# Shaping an antibody Fv against a DUF2019 protein

The target, a DUF2019 domain-containing protein from Afipia carboxidovorans: MNALQNMTVEELVQLFSEITAKQGDALRHYKIQQYKKLFAQMMGVANELKSRPGDQRRALMVLYEHPLPKVRLMAAHMTLALAYPAARAVIQNIVDKKEWPFAGDAGMTLDNLDSGFYKPT

The starting Fv: VH: QVQLVESGGGLVQPGGSLRLSCAASGFTFKKFGMSWVRQAPGKGLEWVSAILALLEATYYADSVKGRFTISRDNSKNTLYLQMNSLRAEDTAVYYCARQSRLKGLPTALDVWGQGTLVTVSS VL: QSALTQPASVSGSPGQSITISCTGTSSDVVVYNFVSWYQQHPGKAPKLMIYGVSKRPSGVSNRFSGSKSGNTASLTISGLQAGDEADYYCSSIAGDGMGTVFGTGTKVEIK

Predicted complex (target, then binder):
């Protein structure tokens, strides 16, 4: 399937949002193998955006306003290297609003950023 | 010019099955998420099911889960709803509706068909 | 799934303004950034009037405006006209993010 290389940046952003929304559903229903497949698909989309001139992962910043915390969390992860203050604020907001179950992952991410254990690329 | 036309409604006995179709025209069907929404006589709107544009993941209201199946055929620009094990409370006008495509954000149902009536009566 | 609560009816005189409220439960519904409003005349399909809390689709009169405050979204109809007499539904994305939640509906009456 070619399809990622032939998709516009706007279409890749839409696909990212659909994949990460489904990741949230898979986690809530304990569908671990489905989650792993969805994670690989998400990374494929992010890598395609990253490979485009000017690193088009920046386009994922529109998803910071998404109603689903899993979508916001993953969009922030993918943009930490590009827009650290904005991406970090999204992750912090998930913690501050107590958006379970993702608030735990968000808090761990912040701790790992502050300690230097997580170094976004 | 953008248009959705539902068909396949009718009278069916409890326990029966029915397949609804929604023909889309005037836009690039495969790029849009789609939904079914129903309205019982004299009642409000109730979301039934949705299918995403690109991943084609499907979602259902609890009231229909396991009985209804949403699907799409992008080569025919057609949305479907297979309804099995029908009950009296499924009696409603069924609308198909298009999800607005705005920068990856979920938005609203911006185009609606006229609806097709499903009556489940013994 | 959480319901969005609306008043059963709101009435106003021609030329006046009315406001319809839409209140979600705080724990399960993301109501405030993704609220839409639909108008439905008897026997007709719903029509999108407002999306994204306050944005109007092309072709919708600027007499229709949307806003939010706290846990409540609002639709305001100014310069009320006979053609505004209809049922109005708010909607938002369900708390699990996979579907649409509709409000209970408000009948607007012109008196």

The site spans a helical face from Glu10 to Arg28, the His66–Pro67–Leu68 loop and neighboring helices. Antibody residues are marked VH or VL, and unmarked residues are the target's. Numbering is sequential along each chain.

All structures and outcomes here are computed, not measured, and may be mistaken. Each design is compared with the template, the best design so far.

## The heavy-chain loops

Problem: VH Leu52→Arg, Ala53→Leu and Arg101→Lys: good idea or bad idea for binding?

Solution: Bad idea; predicted binding drops sharply. In the template, VH Leu52 rests against Glu18, VH Ala53 grazes it, and VH Arg101 grazes Glu10. Arginine might seem a natural partner for Glu18, but this design has no reliable pose, and no single replacement can be blamed.

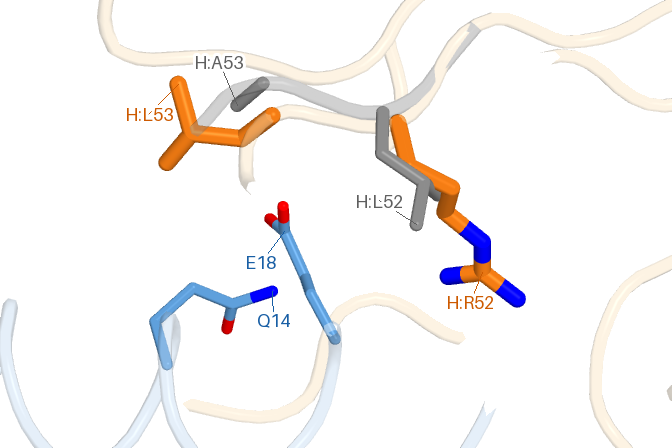
VH Leu52→Arg and Ala53→Leu overlaid on the template's pose near Gln14 and Glu18, with old side chains gray, new ones orange and target residues blue. Throughout, dashed lines are the polar contacts of just the one model drawn; a bond that most other predictions lack is treated as absent in the text.

Problem: Can VH Leu55→Arg with Gly104→Tyr be regarded as beneficial?

Solution: No, the pair is predicted to be very detrimental. VH Leu55 lies against Glu18, Ile19 and Lys22, while the VH Gly104 backbone hydrogen-bonds to Gln14 and Ser17. The pose becomes uncertain, perhaps from positive charge beside Lys22 or bulk where glycine approaches closely.

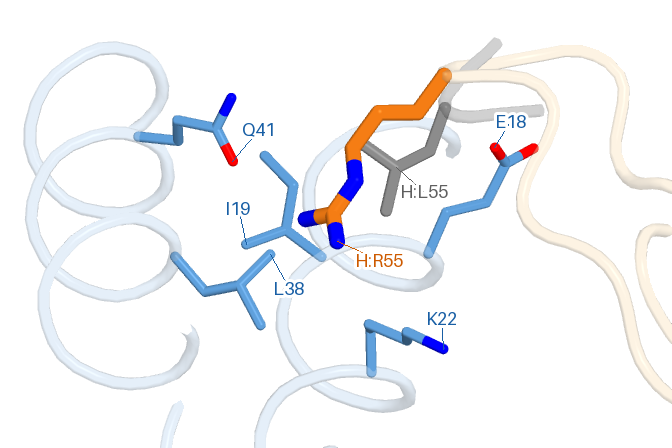
VH Leu55→Arg overlaid on the template's pose near Glu18, Ile19 and Lys22.

Problem: Is VH Leu55→Tyr tolerated without loss of affinity?

Solution: No, much predicted affinity is lost. No dependable pose remains, which suggests that a broad ring fits poorly where leucine meets Ile19 and the hydrocarbon stems of Glu18 and Lys22.

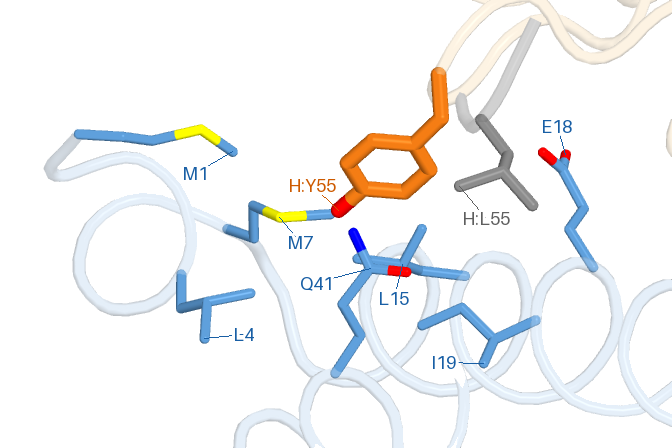
VH Leu55→Tyr overlaid on the template's pose near Leu15, Glu18 and Ile19.

Problem: Is VH Leu105→Lys a good idea or a bad one?

Solution: A bad one; modelled binding falls steeply. The leucine nestles against Leu63 and His66, whereas the lysine design finds no convincing placement. Burying a charge at this partly nonpolar patch is probably costly.

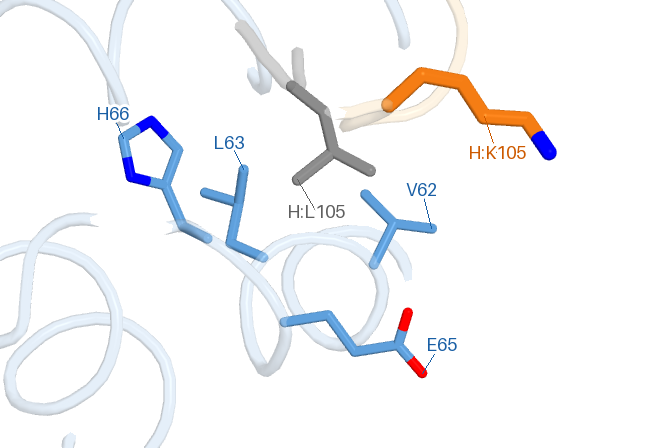
VH Leu105→Lys near Leu63, Glu65 and His66.

Problem: Does VH Leu54→Arg benefit engagement of the target?

Solution: No, it is predicted to do great harm. The leucine covers Gln14, Leu15 and Glu18, and its backbone hydrogen-bonds to Glu18. Arginine leaves the pose unresolved, suggesting that nonpolar fit matters more here than complementing nearby acids.

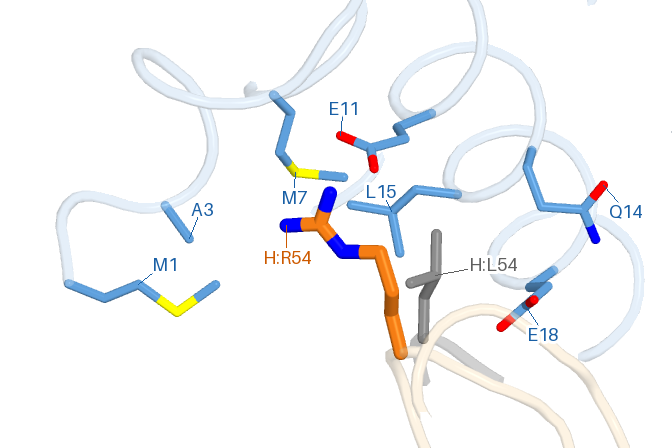
VH Leu54→Arg overlaid on the template's pose near Gln14, Leu15 and Glu18.

Problem: Are VH Leu52→Ile and Leu55→Ile tolerated?

Solution: No, expected affinity plunges. Both leucines touch Glu18, and the isoleucine design cannot be placed with confidence. Isoleucine is just as oily but branches nearer the backbone, so shape probably matters at one or both positions.

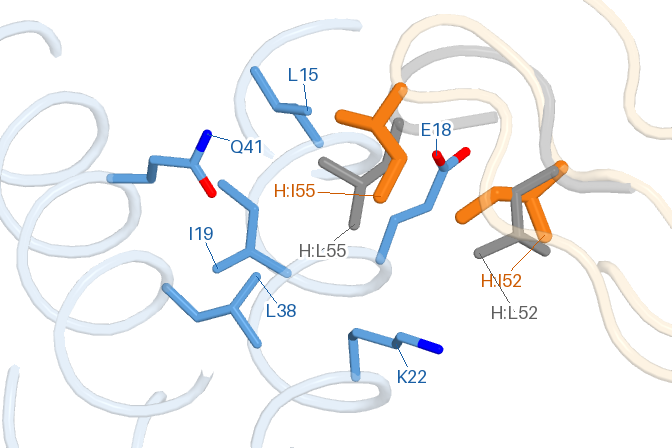
VH Leu52→Ile and Leu55→Ile overlaid on the template's pose near Glu18, Ile19 and Lys22.

## Across the VH and VL surfaces

Problem: VH Leu54→His and Thr58→Gly with VL Asp96→Arg: good idea or bad?

Solution: Bad; computed binding drops heavily, with no trustworthy pose. VH Thr58 has no lasting contact and VL Asp96 only brushes Leu68. Putting polar histidine beside Leu15 is thus a suspect, though added flexibility or the charge reversal could also contribute.

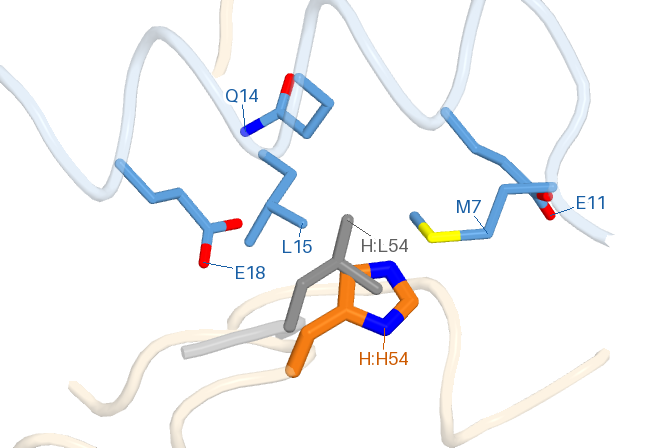
VH Leu54→His overlaid on the template's pose near Gln14, Leu15 and Glu18.

Problem: Can VH Leu54→Ile with VL Phe34→Ser be considered beneficial?

Solution: Yes, the pair is predicted to help, and this design becomes the template. Isoleucine keeps leucine's contacts and reaches Met7 and Glu11, while the smaller serine still touches Pro67. The pose shifts: VH Leu55 meets Leu15, and salt bridges join VH Arg101 to Glu10 and VL Lys55 to Glu65. This reseating may explain the gain, but either replacement could cause it.

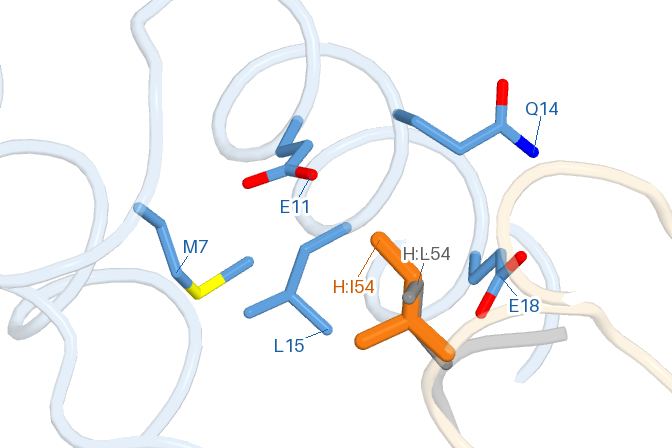
VH Leu54→Ile among Met7, Glu11, Gln14, Leu15 and Glu18.

Problem: Is affinity preserved with VH Ala57→Thr, VL Asn33→Tyr and VL Gly97→Glu?

Solution: Yes, predicted affinity even improves, and all three enter the template. VL Asn33 has no stable contact, whereas tyrosine spreads over Glu65, Pro67, Arg72 and Lys97 and hydrogen-bonds to Asn93. VH Thr57 loosens the contact with Lys22, and VL Glu97, like the glycine, skims Leu68. Nearby, VL Asp96 pairs with Arg28 and VL Met98 meets Leu68. The ring's reach is a plausible cause, though it is not tested alone.

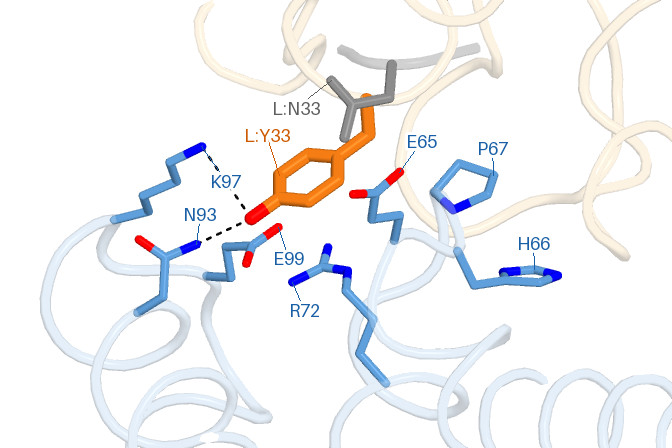
VL Asn33→Tyr near Glu65, Pro67, Arg72, Asn93 and Lys97.

Problem: VH Leu52→Tyr, VH Ile54→His and VL Ile93→Leu: a good idea or a bad one?

Solution: A bad one; predicted binding drops. The tyrosine still touches Glu18, the histidine adds a hydrogen bond to Gln14, and the leucine reaches Leu68 as well as Pro67. However, VL Asp96 loses its salt bridge to Arg28 and VH Leu105 leaves Glu65. Local gains may not repay losses elsewhere.

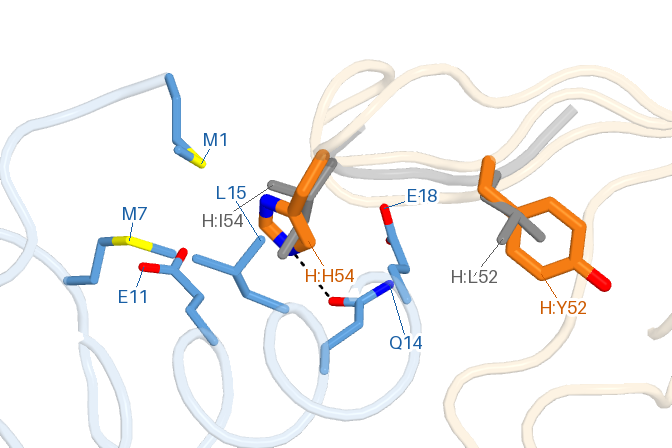
VH Ile54→His and Leu52→Tyr near Gln14, Leu15 and Glu18.

Problem: Is VH Leu105→Pro with VL Met98→Leu beneficial?

Solution: No, it is computed to be strongly detrimental. VL Leu98 keeps Leu68 and adds Ala21, but proline gives up leucine's hold on Glu65 and His66, and VH Arg101 loses a hydrogen bond to Gln14. Proline, short and restrictive to the backbone, is the likelier cause.

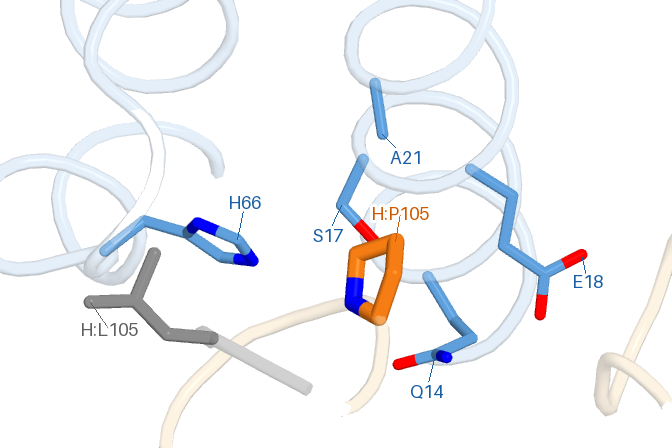
VH Leu105→Pro with the template overlaid on the new pose, near Glu18, Ala21 and His66.

Problem: Is the reversion VH Ile54→Leu tolerated?

Solution: Yes, with predicted affinity about unchanged, and the template keeps isoleucine. Both residues cover Gln14, Leu15 and Glu18 with the same backbone hydrogen bond. This hints that VL Ser34 matters more in their joint gain, although the background now differs.

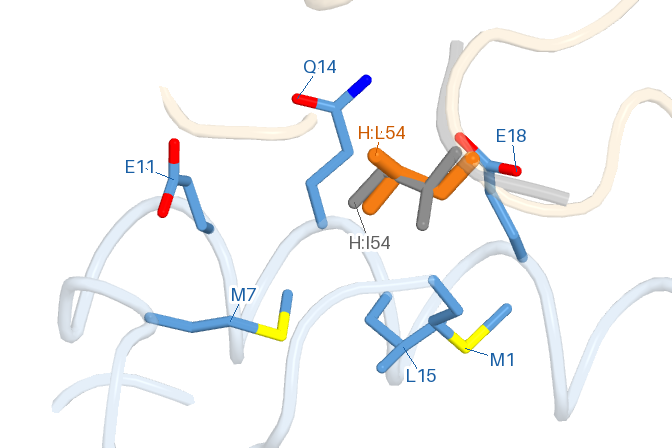
VH Ile54→Leu beside Gln14, Leu15 and Glu18.

## The light-chain loops and neighboring CDR-H3

Problem: VL Tyr32→Arg: good idea or bad idea?

Solution: Neither, really. Modelled binding holds steady, and the template keeps tyrosine. Arginine trades a glancing touch on Lys97 for a salt bridge with Glu99. That gain may be offset as VH Arg101, Leu105 and Thr107 let go of Gln14, Glu65 and Pro67, respectively.

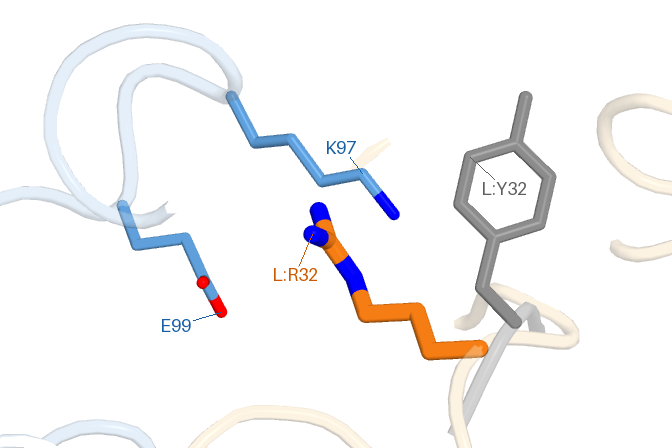
VL Tyr32→Arg near Lys97 and Glu99.

Problem: Can VL Gly95→Pro be regarded as beneficial?

Solution: No, it is predicted to be detrimental. Glycine grazes Leu68, and proline grazes Arg28 instead. VH Arg101 loses its bond to Gln14 and VH Leu105 leaves His66, so a stiffer loop may disturb the fit indirectly.

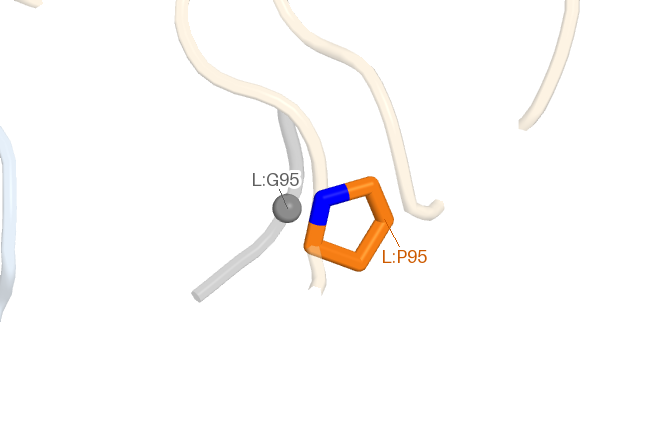
VL Gly95→Pro, with no target residue close enough to be drawn.

Problem: Is VL Val31→Asn tolerated without loss of affinity?

Solution: Yes, and expected affinity improves, making this the template. Valine makes no persistent contact, but asparagine lies against Pro67 and hydrogen-bonds to its backbone, something valine's side chain cannot do. That bond probably helps. VL Tyr33 gives up Pro67, while VH Leu105 gains Leu63.

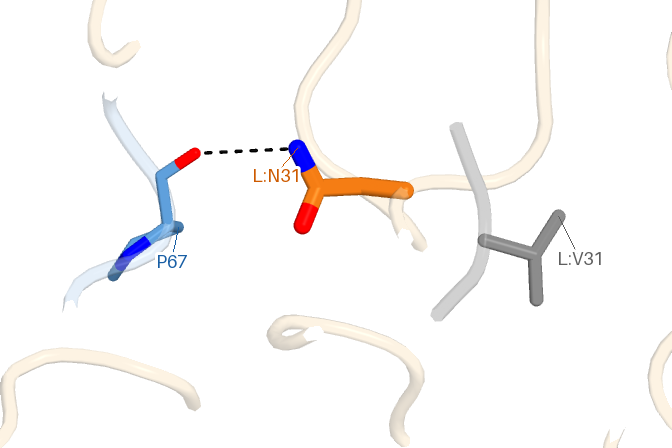
VL Val31→Asn beside Pro67.

Problem: Is VH Leu105→Pro with Pro106→Phe a good idea or a bad one?

Solution: A bad one; predicted binding weakens. Phenylalanine keeps His66 and adds Pro67, but the new proline abandons Leu63, Glu65 and His66. Contacts from VH Lys31 to Gln14, VH Thr107 to Pro67 and VL Glu97 to Arg28 also vanish. The ring apparently cannot compensate.

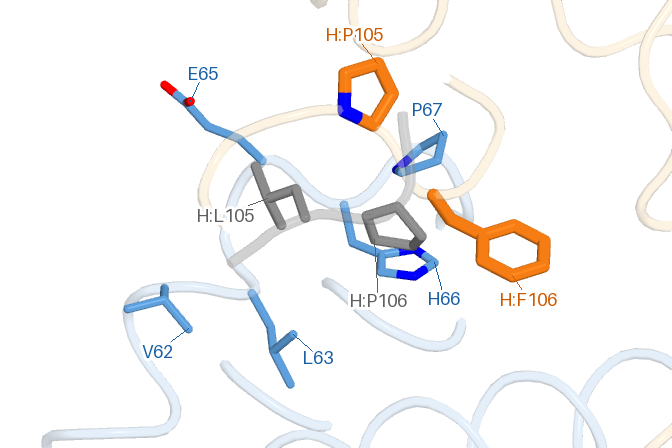
VH Leu105→Pro and Pro106→Phe near Leu63, Glu65, His66 and Pro67.

Problem: Do VL Asn31→Leu and Tyr32→Gln benefit engagement?

Solution: No, they are predicted to hurt. Leucine loses asparagine's hold on Pro67, glutamine swaps tyrosine's contact with Lys97 for a faint one with Glu99, and VL Glu97 slips from Arg28. The result fits a need for a hydrogen-bond donor at VL 31, though glutamine may share the blame.

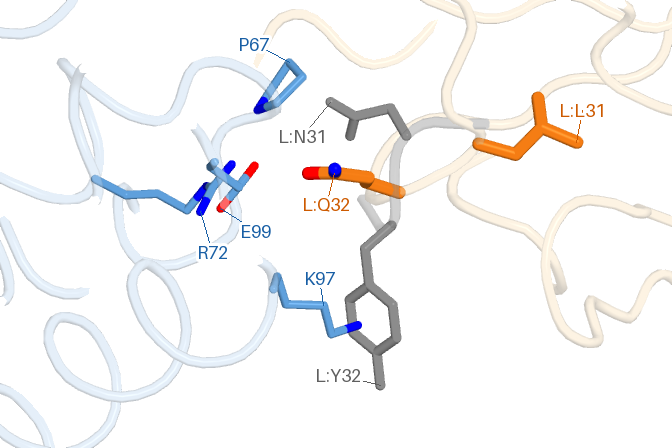
VL Asn31→Leu and Tyr32→Gln near Pro67, Lys97 and Glu99.

## What the target wants

The best design carries VH Ile54 and Thr57 with VL Asn31, Tyr33, Ser34 and Glu97. It has a confidently modelled interface and is predicted to bind far better than the start.

Its sequence: VH: QVQLVESGGGLVQPGGSLRLSCAASGFTFKKFGMSWVRQAPGKGLEWVSAILAILETTYYADSVKGRFTISRDNSKNTLYLQMNSLRAEDTAVYYCARQSRLKGLPTALDVWGQGTLVTVSS VL: QSALTQPASVSGSPGQSITISCTGTSSDVVNYYSVSWYQQHPGKAPKLMIYGVSKRPSGVSNRFSGSKSGNTASLTISGLQAGDEADYYCSSIAGDEMGTVFGTGTKVEIK

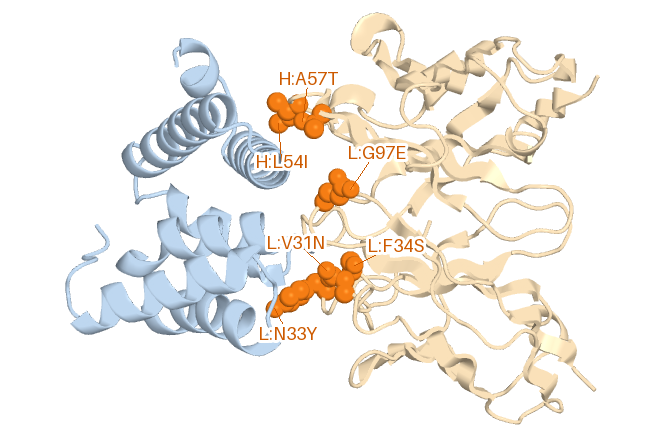
The final complex, with the target pale blue, the binder pale orange and side chains that differ from the start as orange spheres.

Along the Gln14–Ile19 helix, the predictions favor medium-sized aliphatic side chains: leucine at VH 52 and 55, and leucine or isoleucine at VH 54, with the loop's backbone hydrogen-bonding to Glu18.

Around Leu63–Pro67, they favor leucine at VH 105, a hydrogen-bonding asparagine at VL 31 and, on evidence from combined replacements, tyrosine at VL 33 and small serine at VL 34. Salt bridges complete the modelled interface: VH Arg101 with Glu10, VL Lys55 with Glu65, and VL Asp96 and Glu97 with Arg28, although VL Glu97 also sits near the like-charged Asp25.

The predictions argue against charged or aromatic side chains at VH 54 and 55, lysine or proline at VH 105, and proline at VL 95.